Researcher: How does a small protein grip a helical surface that mixes oily side chains with polar and charged ones? That is the problem posed by this site on a histidine-containing phosphotransfer protein from Cannabaceae.

The target sequence is: MVGINRAQQHRNFVRSMNEQGILDHHFGYLETLQSDDNPLYISQLLGSFFRNAEAHIEEITRYMSEARFNFVNVHDTAHQLKGASANIGGCRVALACQELLQACYNKDKEGCFTSLERVKQEYNILHENLRRFCEFERANHAADEARRCRH

The starting minibinder is: LEEKLAKIFYKYFPTSDDKDFFKFMRKPIKVFIKRYDDDDDDDDDDLESHFYSFMTMFYDLFKIQKKNK

This is the structural model for those sequences.
Amino acid sequence: MVGINRAQQHRNFVRSMNEQGILDHHFGYLETLQSDDNPLYISQLLGSFFRNAEAHIEEITRYMSEARFNFVNVHDTAHQLKGASANIGGCRVALACQELLQACYNKDKEGCFTSLERVKQEYNILHENLRRFCEFERANHAADEARRCRH
Amino acid sequence: LEEKLAKIFYKYFPTSDDKDFFKFMRKPIKVFIKRYDDDDDDDDDDLESHFYSFMTMFYDLFKIQKKNK
Repeated sequence: MVGINRAQQHRNFVRSMNEQGILDHHFGYLETLQSDDNPLYISQLLGSFFRNAEAHIEEITRYMSEARFNFVNVHDTAHQLKGASANIGGCRVALACQELLQACYNKDKEGCFTSLERVKQEYNILHENLRRFCEFERANHAADEARRCRH
Repeated sequence: LEEKLAKIFYKYFPTSDDKDFFKFMRKPIKVFIKRYDDDDDDDDDDLESHFYSFMTMFYDLFKIQKKNK
């Protein structure tokens, strides 16, 4: 029952996020890594994504605050964030990152600031939705562990 | 494609200490290859960047699980 219901919950979650345009189909490929032996694999992987994405956004913000605007460092960090977002299906974040990359290519400082604000906005939407899912999964796992006693 | 991804992996994780991480990445790399083959808008000059970002996400998870034993 738990495995079937959990699989349905994952499918329903992904479908809802796709219907809202927050995730695309790339998230489904990551689900194949989850197993009975590691039922929180996806939640833990998303935790890694959150930490890395927030570090990248902080780095970009720092690079754009320096007296010498270093377009190369902003570009390289935004390119990493784009790839990470695309890898988990965060298509709107990836698109905002692409706009930031284009602004860097054009050496358009105003475009960079505008695009970074959109990156932050889209990341916050993605983060909040996925964070709630991860917290729900952790609570269910903790309740299951507490009930069953370790063998 | 697997050989190309292995070359990229060892570019960023070249030491013998990374053997456990490469083993950890075997299934994720297969997933990456499958989605790369299925994705119509893949760009060859983005491959290294996308795979690096993919690896760093898993590397952070690998380190956390290793600390927790």

Modeller: The structures and every change in binding are computed predictions, with no measurement to confirm them. The binder's second helix lies against target H26, Y29 and L33, while its third spans the target helices carrying L45 and G83.

Researcher: The first trial is D46P/D60S/L61W. Binder D46 interacts with target H79 and K82, D60 with target S48 and R51, and L61 with target Y41, Q44 and L45. Would these mutations disrupt binding?

Modeller: No, predicted binding looks undisturbed. Both aspartates' salt bridges go, but binder D45 takes over at target K82, S60 hydrogen-bonds to target N52, and W61 covers leucine's patch plus target S48. Gains may offset losses. The starting sequence remains the working design.

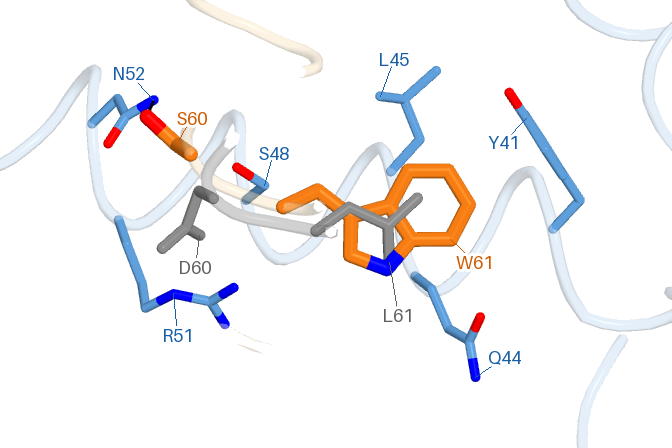
L61W and D60S beside target Y41, Q44, L45, S48, R51 and N52, with old side chains gray, new ones orange and target residues blue. The close-ups each come from a single predicted structure, whose polar contacts are dashed; some don't hold up in repeat predictions, and the text doesn't count them.

Researcher: Binder D46, in a loop, hydrogen-bonds to target H79 and pairs with K82. Predict the consequence of D46E for target engagement.

Modeller: Probably no change in engagement. Glutamate only grazes target H79 and loses the salt bridge, suggesting that these loop contacts contribute little. The mutation is not kept.

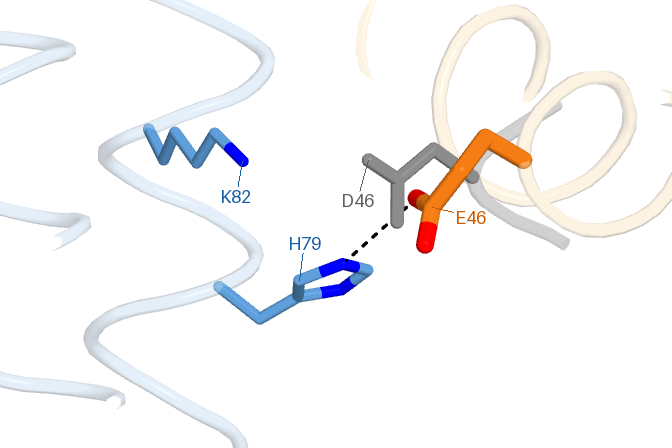
D46E beside target H79 and K82.

Researcher: Binder K34 and D38 both lie against target Y29, D38 with a hydrogen bond, and D60 engages target S48 and R51. Would K34A/D38N/D60E help or hurt?

Modeller: Neither, really, in the prediction. A34 still touches target Y29, N38 lets go, and E60 reproduces aspartate's contacts, presumably because it retains the carboxylate. The working design is unchanged.

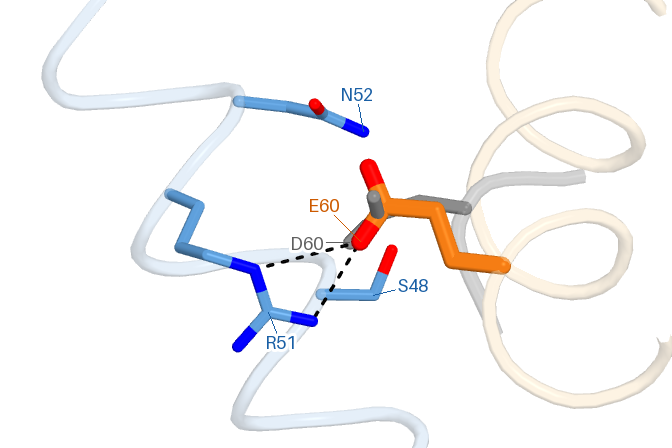
D60E beside target S48, R51 and N52.

Researcher: Binder H50, in the third helix, rests on target G83 and has a backbone hydrogen bond with N87. Would H50L disrupt binding?

Modeller: No, it greatly enhances predicted binding. Leucine keeps both contacts and also leans on target N87, while binder R35 gives up some contact there. Glycine has no side chain, so target G83 likely leaves a shallow surface that leucine can cover without burying histidine's polar nitrogens. H50L enters the working design.

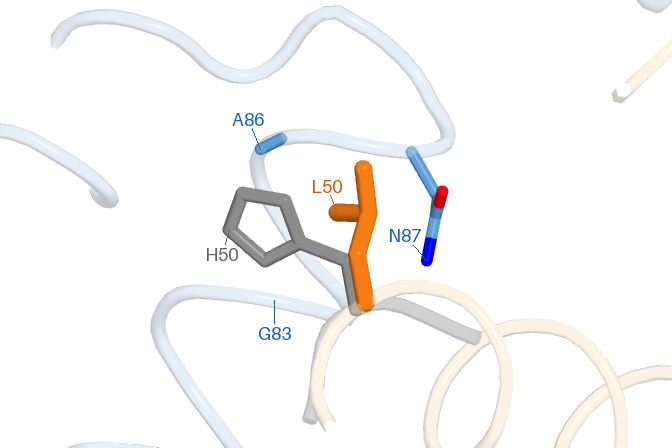
H50L beside target G83, A86 and N87.

Researcher: Binder R35, in the second helix, now hydrogen-bonds to target H26 and N87 and lies along H26 and Y29. Predict the consequence of R35S.

Modeller: Probably weaker engagement. Serine still bonds to target H26 and touches Y29, but no longer reaches N87. Arginine's length seems useful in this setting, and it stays.

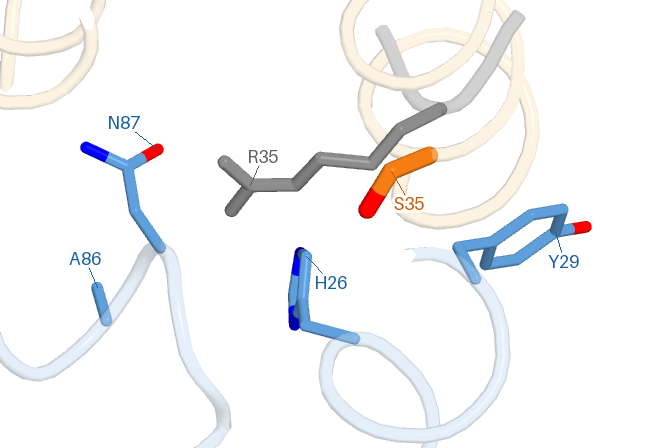
R35S beside target H26, Y29, A86 and N87.

Researcher: Binder F24 grazes target Y41, and S49 grazes target H79. Binder S53 bonds to the backbone of target Q80 and sits against G83 and A84. Would F24M/S49T/S53R help or hurt?

Modeller: Hurt, and badly, by prediction. M24 meets target Y41, T49 has no lasting contact, and R53 bonds to target H79, while binder L50 leaves target G83. Arginine may crowd the helices apart, though this trial cannot separate the three mutations. None is kept.

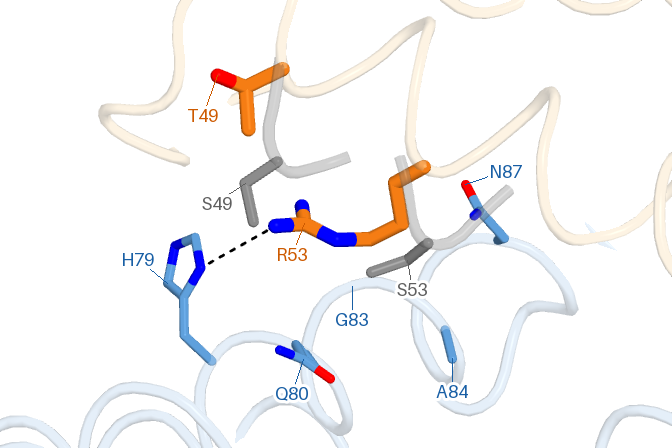
S53R and S49T beside target H79, Q80, G83, A84 and N87.

Researcher: Binder P28 touches target L33, R35 spans target H26, Y29 and N87, and F58 covers target L33, Y41 and L45. Would P28F/R35T/F58L disrupt binding?

Modeller: Yes, predicted binding is severely disrupted. F28 adds target Y41, but T35 keeps only target H26, and L58 scarcely reaches target L45. Reduced cover of the hydrophobic patch is one plausible cause. The set is dropped.

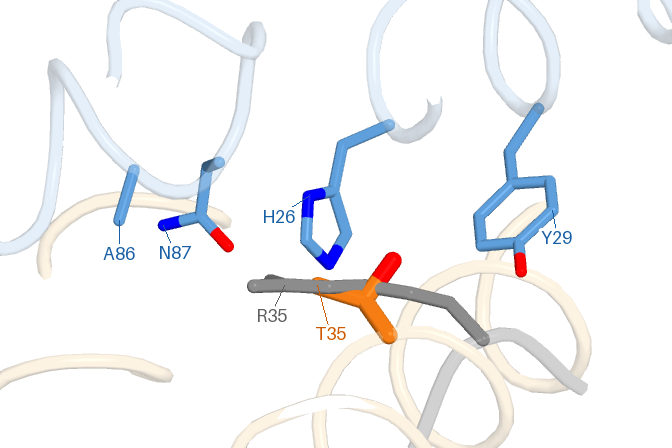
R35T beside target H26, Y29, A86 and N87.

Researcher: Binder K34 and R35 share target Y29, R35 also bonds to target H26 and N87, and S53 faces target Q80, G83 and A84. Predict the consequence of K34L/R35Y/S53R.

Modeller: Probably much weaker engagement. L34 holds target Y29 and Y35 extends to target L30, but R53 retains only target G83. Arginine at 53 is again a suspect, though not in isolation. The working design stands.

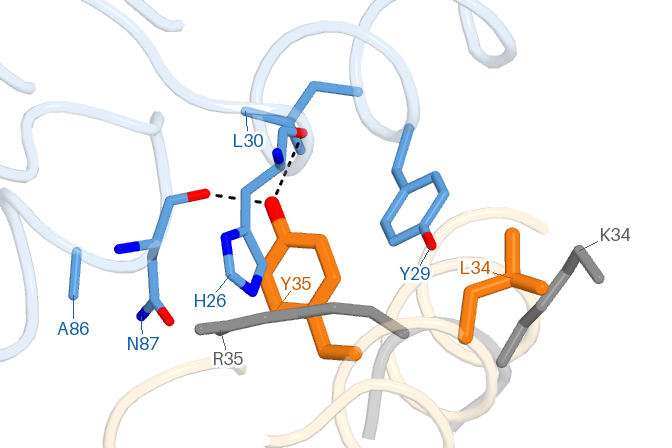
R35Y and K34L beside target H26, Y29, L30, A86 and N87.

Researcher: With binder R35 and S53 making those same contacts, and F58 on target L33, Y41 and L45, would R35Q/S53Y/F58L help or hurt?

Modeller: Hurt, according to the prediction. Q35 bonds to the target backbone at H26 and N87, and Y53 spreads over target H79, Q80 and G83, but L58 keeps only target L45. The new contacts may not repay the lost aromatic packing. Nothing carries forward.

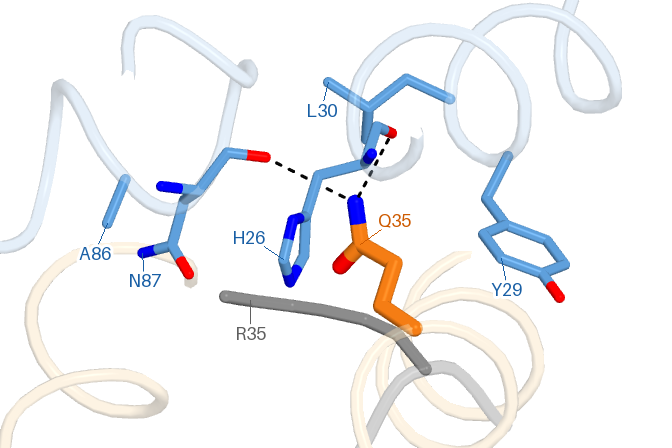
R35Q beside target H26, Y29, L30, A86 and N87.

Researcher: Binder P28 rests on target L33, F54 on target N87, and L61 on target Y41, Q44 and L45. Would P28K/F54K/L61F disrupt binding?

Modeller: Yes, the prediction is far worse, and the set is dropped. The binder cannot be placed reliably, so its new contacts are unknown. Burying charged lysines where nonpolar residues sat could be costly, but that is conjecture.

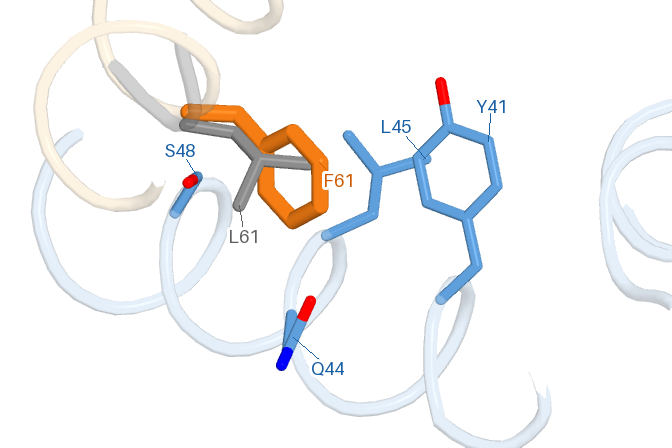
L61F, with the variant laid onto the earlier design's pose, beside target Y41, Q44, L45 and S48.

Researcher: Binder V31 touches target Y29 and L33, D39 bonds to target H26, and M57 reaches target L45, F49 and I88. Predict the consequence of V31N/D39E/M57Y.

Modeller: Probably much weaker engagement. No trustworthy arrangement emerges, so contacts cannot explain it. A polar amide at 31 or a rigid ring at 57 might fit those oily surroundings poorly. The working design is unchanged.

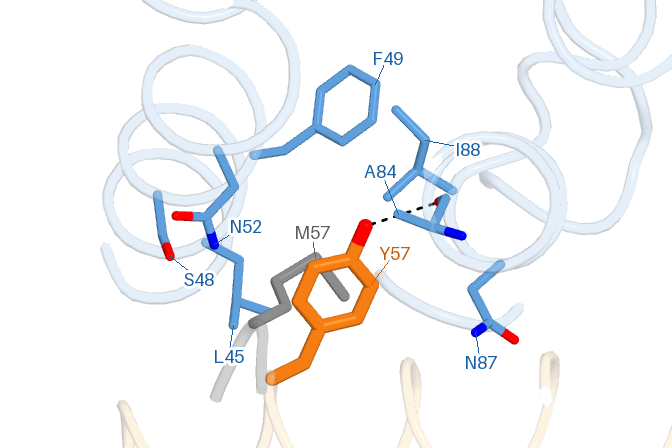
M57Y beside target L45, S48, F49, N52, A84, N87 and I88.

Researcher: Binder F54, in the third helix, lies against target N87. Would F54H help or hurt?

Modeller: Hurt, as modelled. Histidine only brushes target L30 and N87, and its smaller, more polar ring probably fills the space less well. Phenylalanine stays.

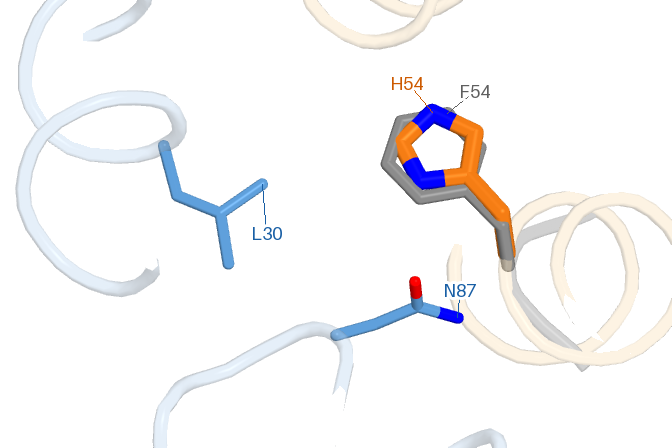
F54H beside target L30 and N87.

Researcher: Binder P28 touches target L33, T56 has a backbone hydrogen bond with target N52, and D60 engages target S48 and R51. Would P28I/T56E/D60Q disrupt binding?

Modeller: Yes, predicted binding falls sharply. I28 still meets target L33, but neither E56 nor Q60 holds a contact. Losing those polar links, replacing proline, or both could be responsible. None is retained.

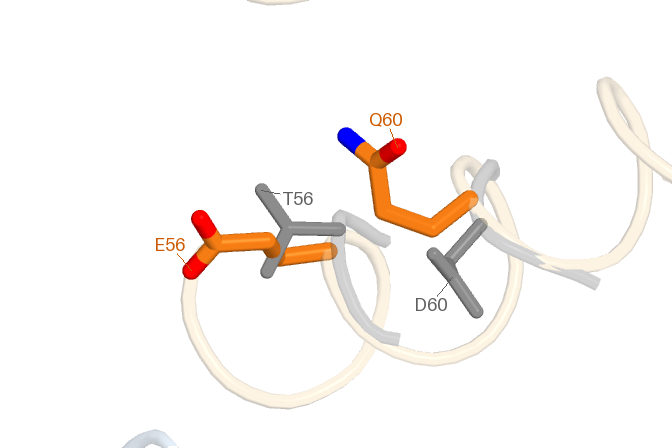
D60Q and T56E, with the old binder laid onto the new pose and no target residue near enough to draw.

Researcher: Binder S53 bonds to the backbone of target Q80 and sits against G83 and A84. Predict the consequence of S53V.

Modeller: Probably much weaker engagement. Valine still touches target G83 and A84 but cannot make serine's hydrogen bond, and binder R35 and L50 lose their bonds to target N87. Either the missing hydroxyl or the branched bulk could explain it. Serine stays.

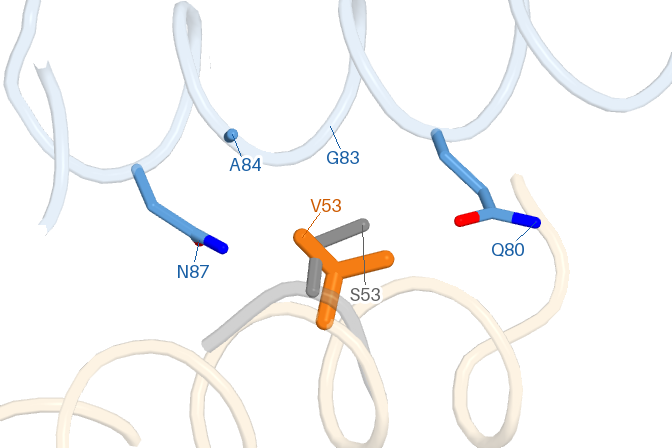
S53V beside target Q80, G83, A84 and N87.

Researcher: Binder S53 has those same contacts, M57 reaches target L45, F49 and I88, and I64 grazes target R51. Would S53A/M57V/I64R help or hurt?

Modeller: Help, the prediction says, and all three join the working design. A53 stays against target G83 and A84, V57 meets target S48, F49 and N52, and R64 lies against target R51 despite their like charges. No single mutation can take the credit. Still, alanine also lacks the hydroxyl, so bulk looks the likelier problem with valine at 53.

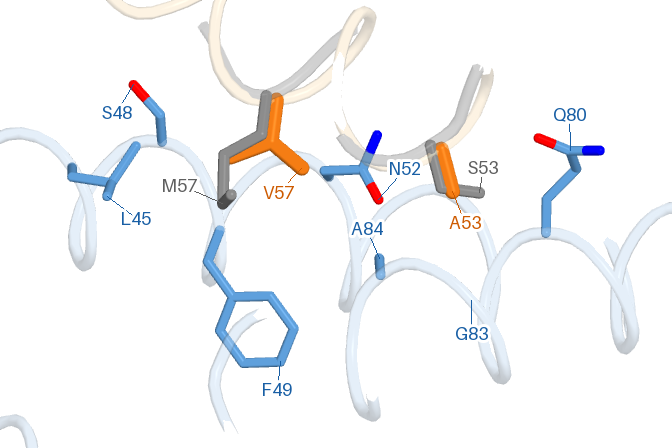
M57V and S53A beside target L45, S48, F49, N52, Q80, G83 and A84.

Researcher: Binder P28, in the second helix, rests on target L33. Would P28L disrupt binding?

Modeller: Yes, the predicted loss is large, so proline stays. Leucine still touches target L33, but other contacts shift: binder D39 loses target H26, and F58 trades target Y41 for L30. Proline may set the helix's local shape, which would also fit the poor results of the sets containing P28F, P28K and P28I.

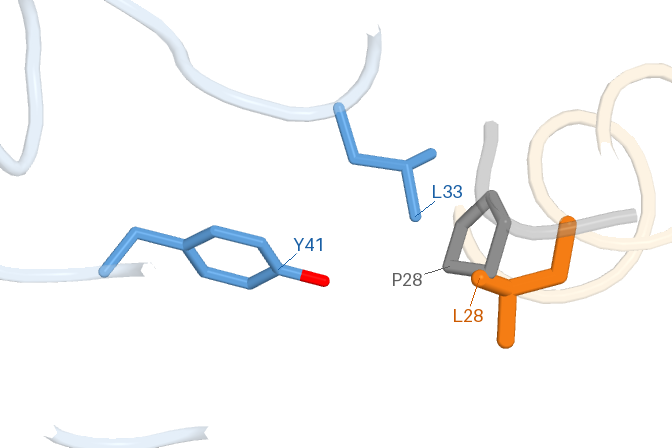
P28L beside target L33 and Y41.

Researcher: Binder Y36, also in the second helix, has no lasting contact with the target. Predict the consequence of Y36F.

Modeller: Probably no change in engagement. Phenylalanine makes no lasting contact either, so the hydroxyl seems unimportant to the interface. The mutation is not adopted.

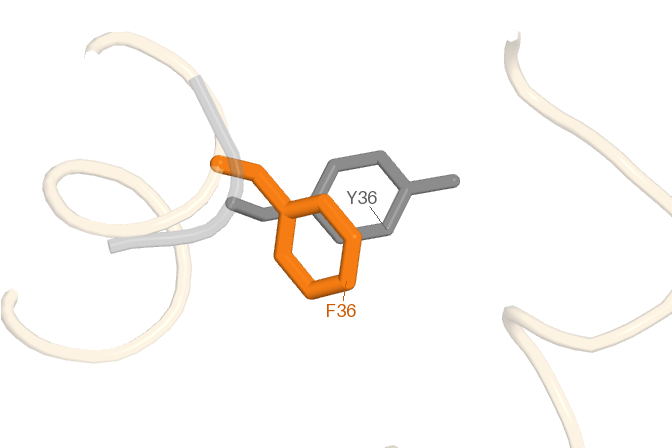
Y36F, with no target residue near enough to draw.

Researcher: In the current working design, binder R35 lies along target H26 and Y29 and bonds to the backbone of A86. Would R35S help or hurt here?

Modeller: Neither, really, as computed, and R35 stays. Serine keeps only target Y29, while binder F58 gains target L30. The same mutation was unfavorable when arginine bonded to target H26 and N87, so arginine's value apparently depends on the surrounding design.

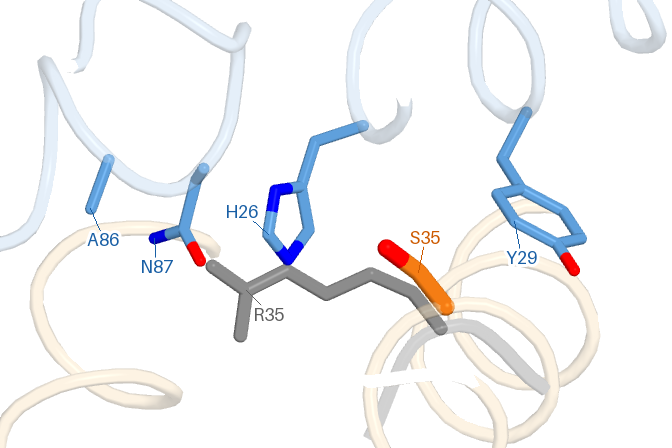
R35S beside target H26, Y29, A86 and N87.

Researcher: Binder A53 sits against target G83 and A84. Would A53R disrupt binding?

Modeller: Yes, predicted binding is strongly disrupted, and alanine stays. Arginine leaves both residues for a hydrogen bond with target H79, while binder L50 loses target G83 and its bond to N87. With arginine now isolated, the likely reading is that it cannot fit where the helices approach closely, and a new hydrogen bond does not compensate.

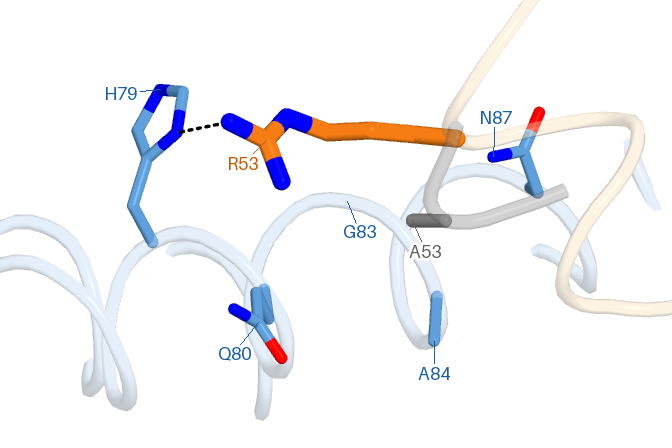
A53R beside target H79, Q80, G83, A84 and N87.

Researcher: Which design comes out best overall?

Modeller: The one carrying H50L/S53A/M57V/I64R, predicted to be far better than the start, with a confidently modelled interface.

Its sequence is: LEEKLAKIFYKYFPTSDDKDFFKFMRKPIKVFIKRYDDDDDDDDDDLESLFYAFMTVFYDLFKRQKKNK

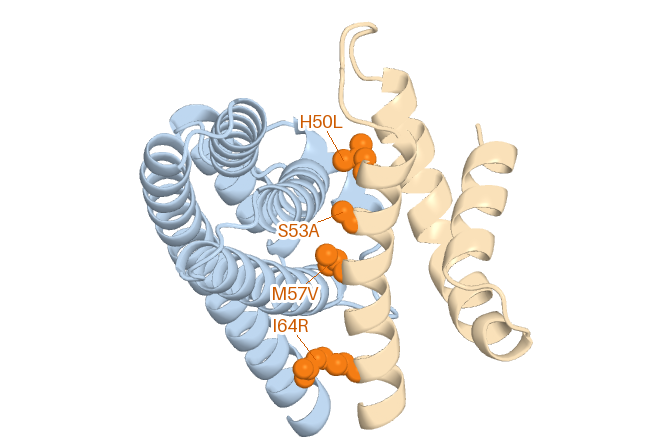
The whole final complex, with the target pale blue, the binder pale orange and side chains that differ from the start as orange spheres.

Researcher: What does this target want from a binder?

Modeller: The predictions favor a close, nonpolar fit around target G83, A84 and N87: leucine at binder position 50, the clearest single gain, alanine or serine at 53, and phenylalanine over histidine at 54. Every variant with a larger residue at 53 fares worse.

They also favor keeping proline at binder position 28. Binder V31, V57, F58 and L61 supply hydrophobic cover from target Y29 and L33 across to Y41, L45 and F49, though those positions change only in combinations. Binder D39 and D60 add polar links to target H26 and R51. There appears to be more latitude at binder positions 34, 36, 38, 46 and 60, while the worth of R35 depends on context.

The predictions argue against crowding position 53, replacing the proline and, more tentatively, putting polar or charged groups into the hydrophobic contacts.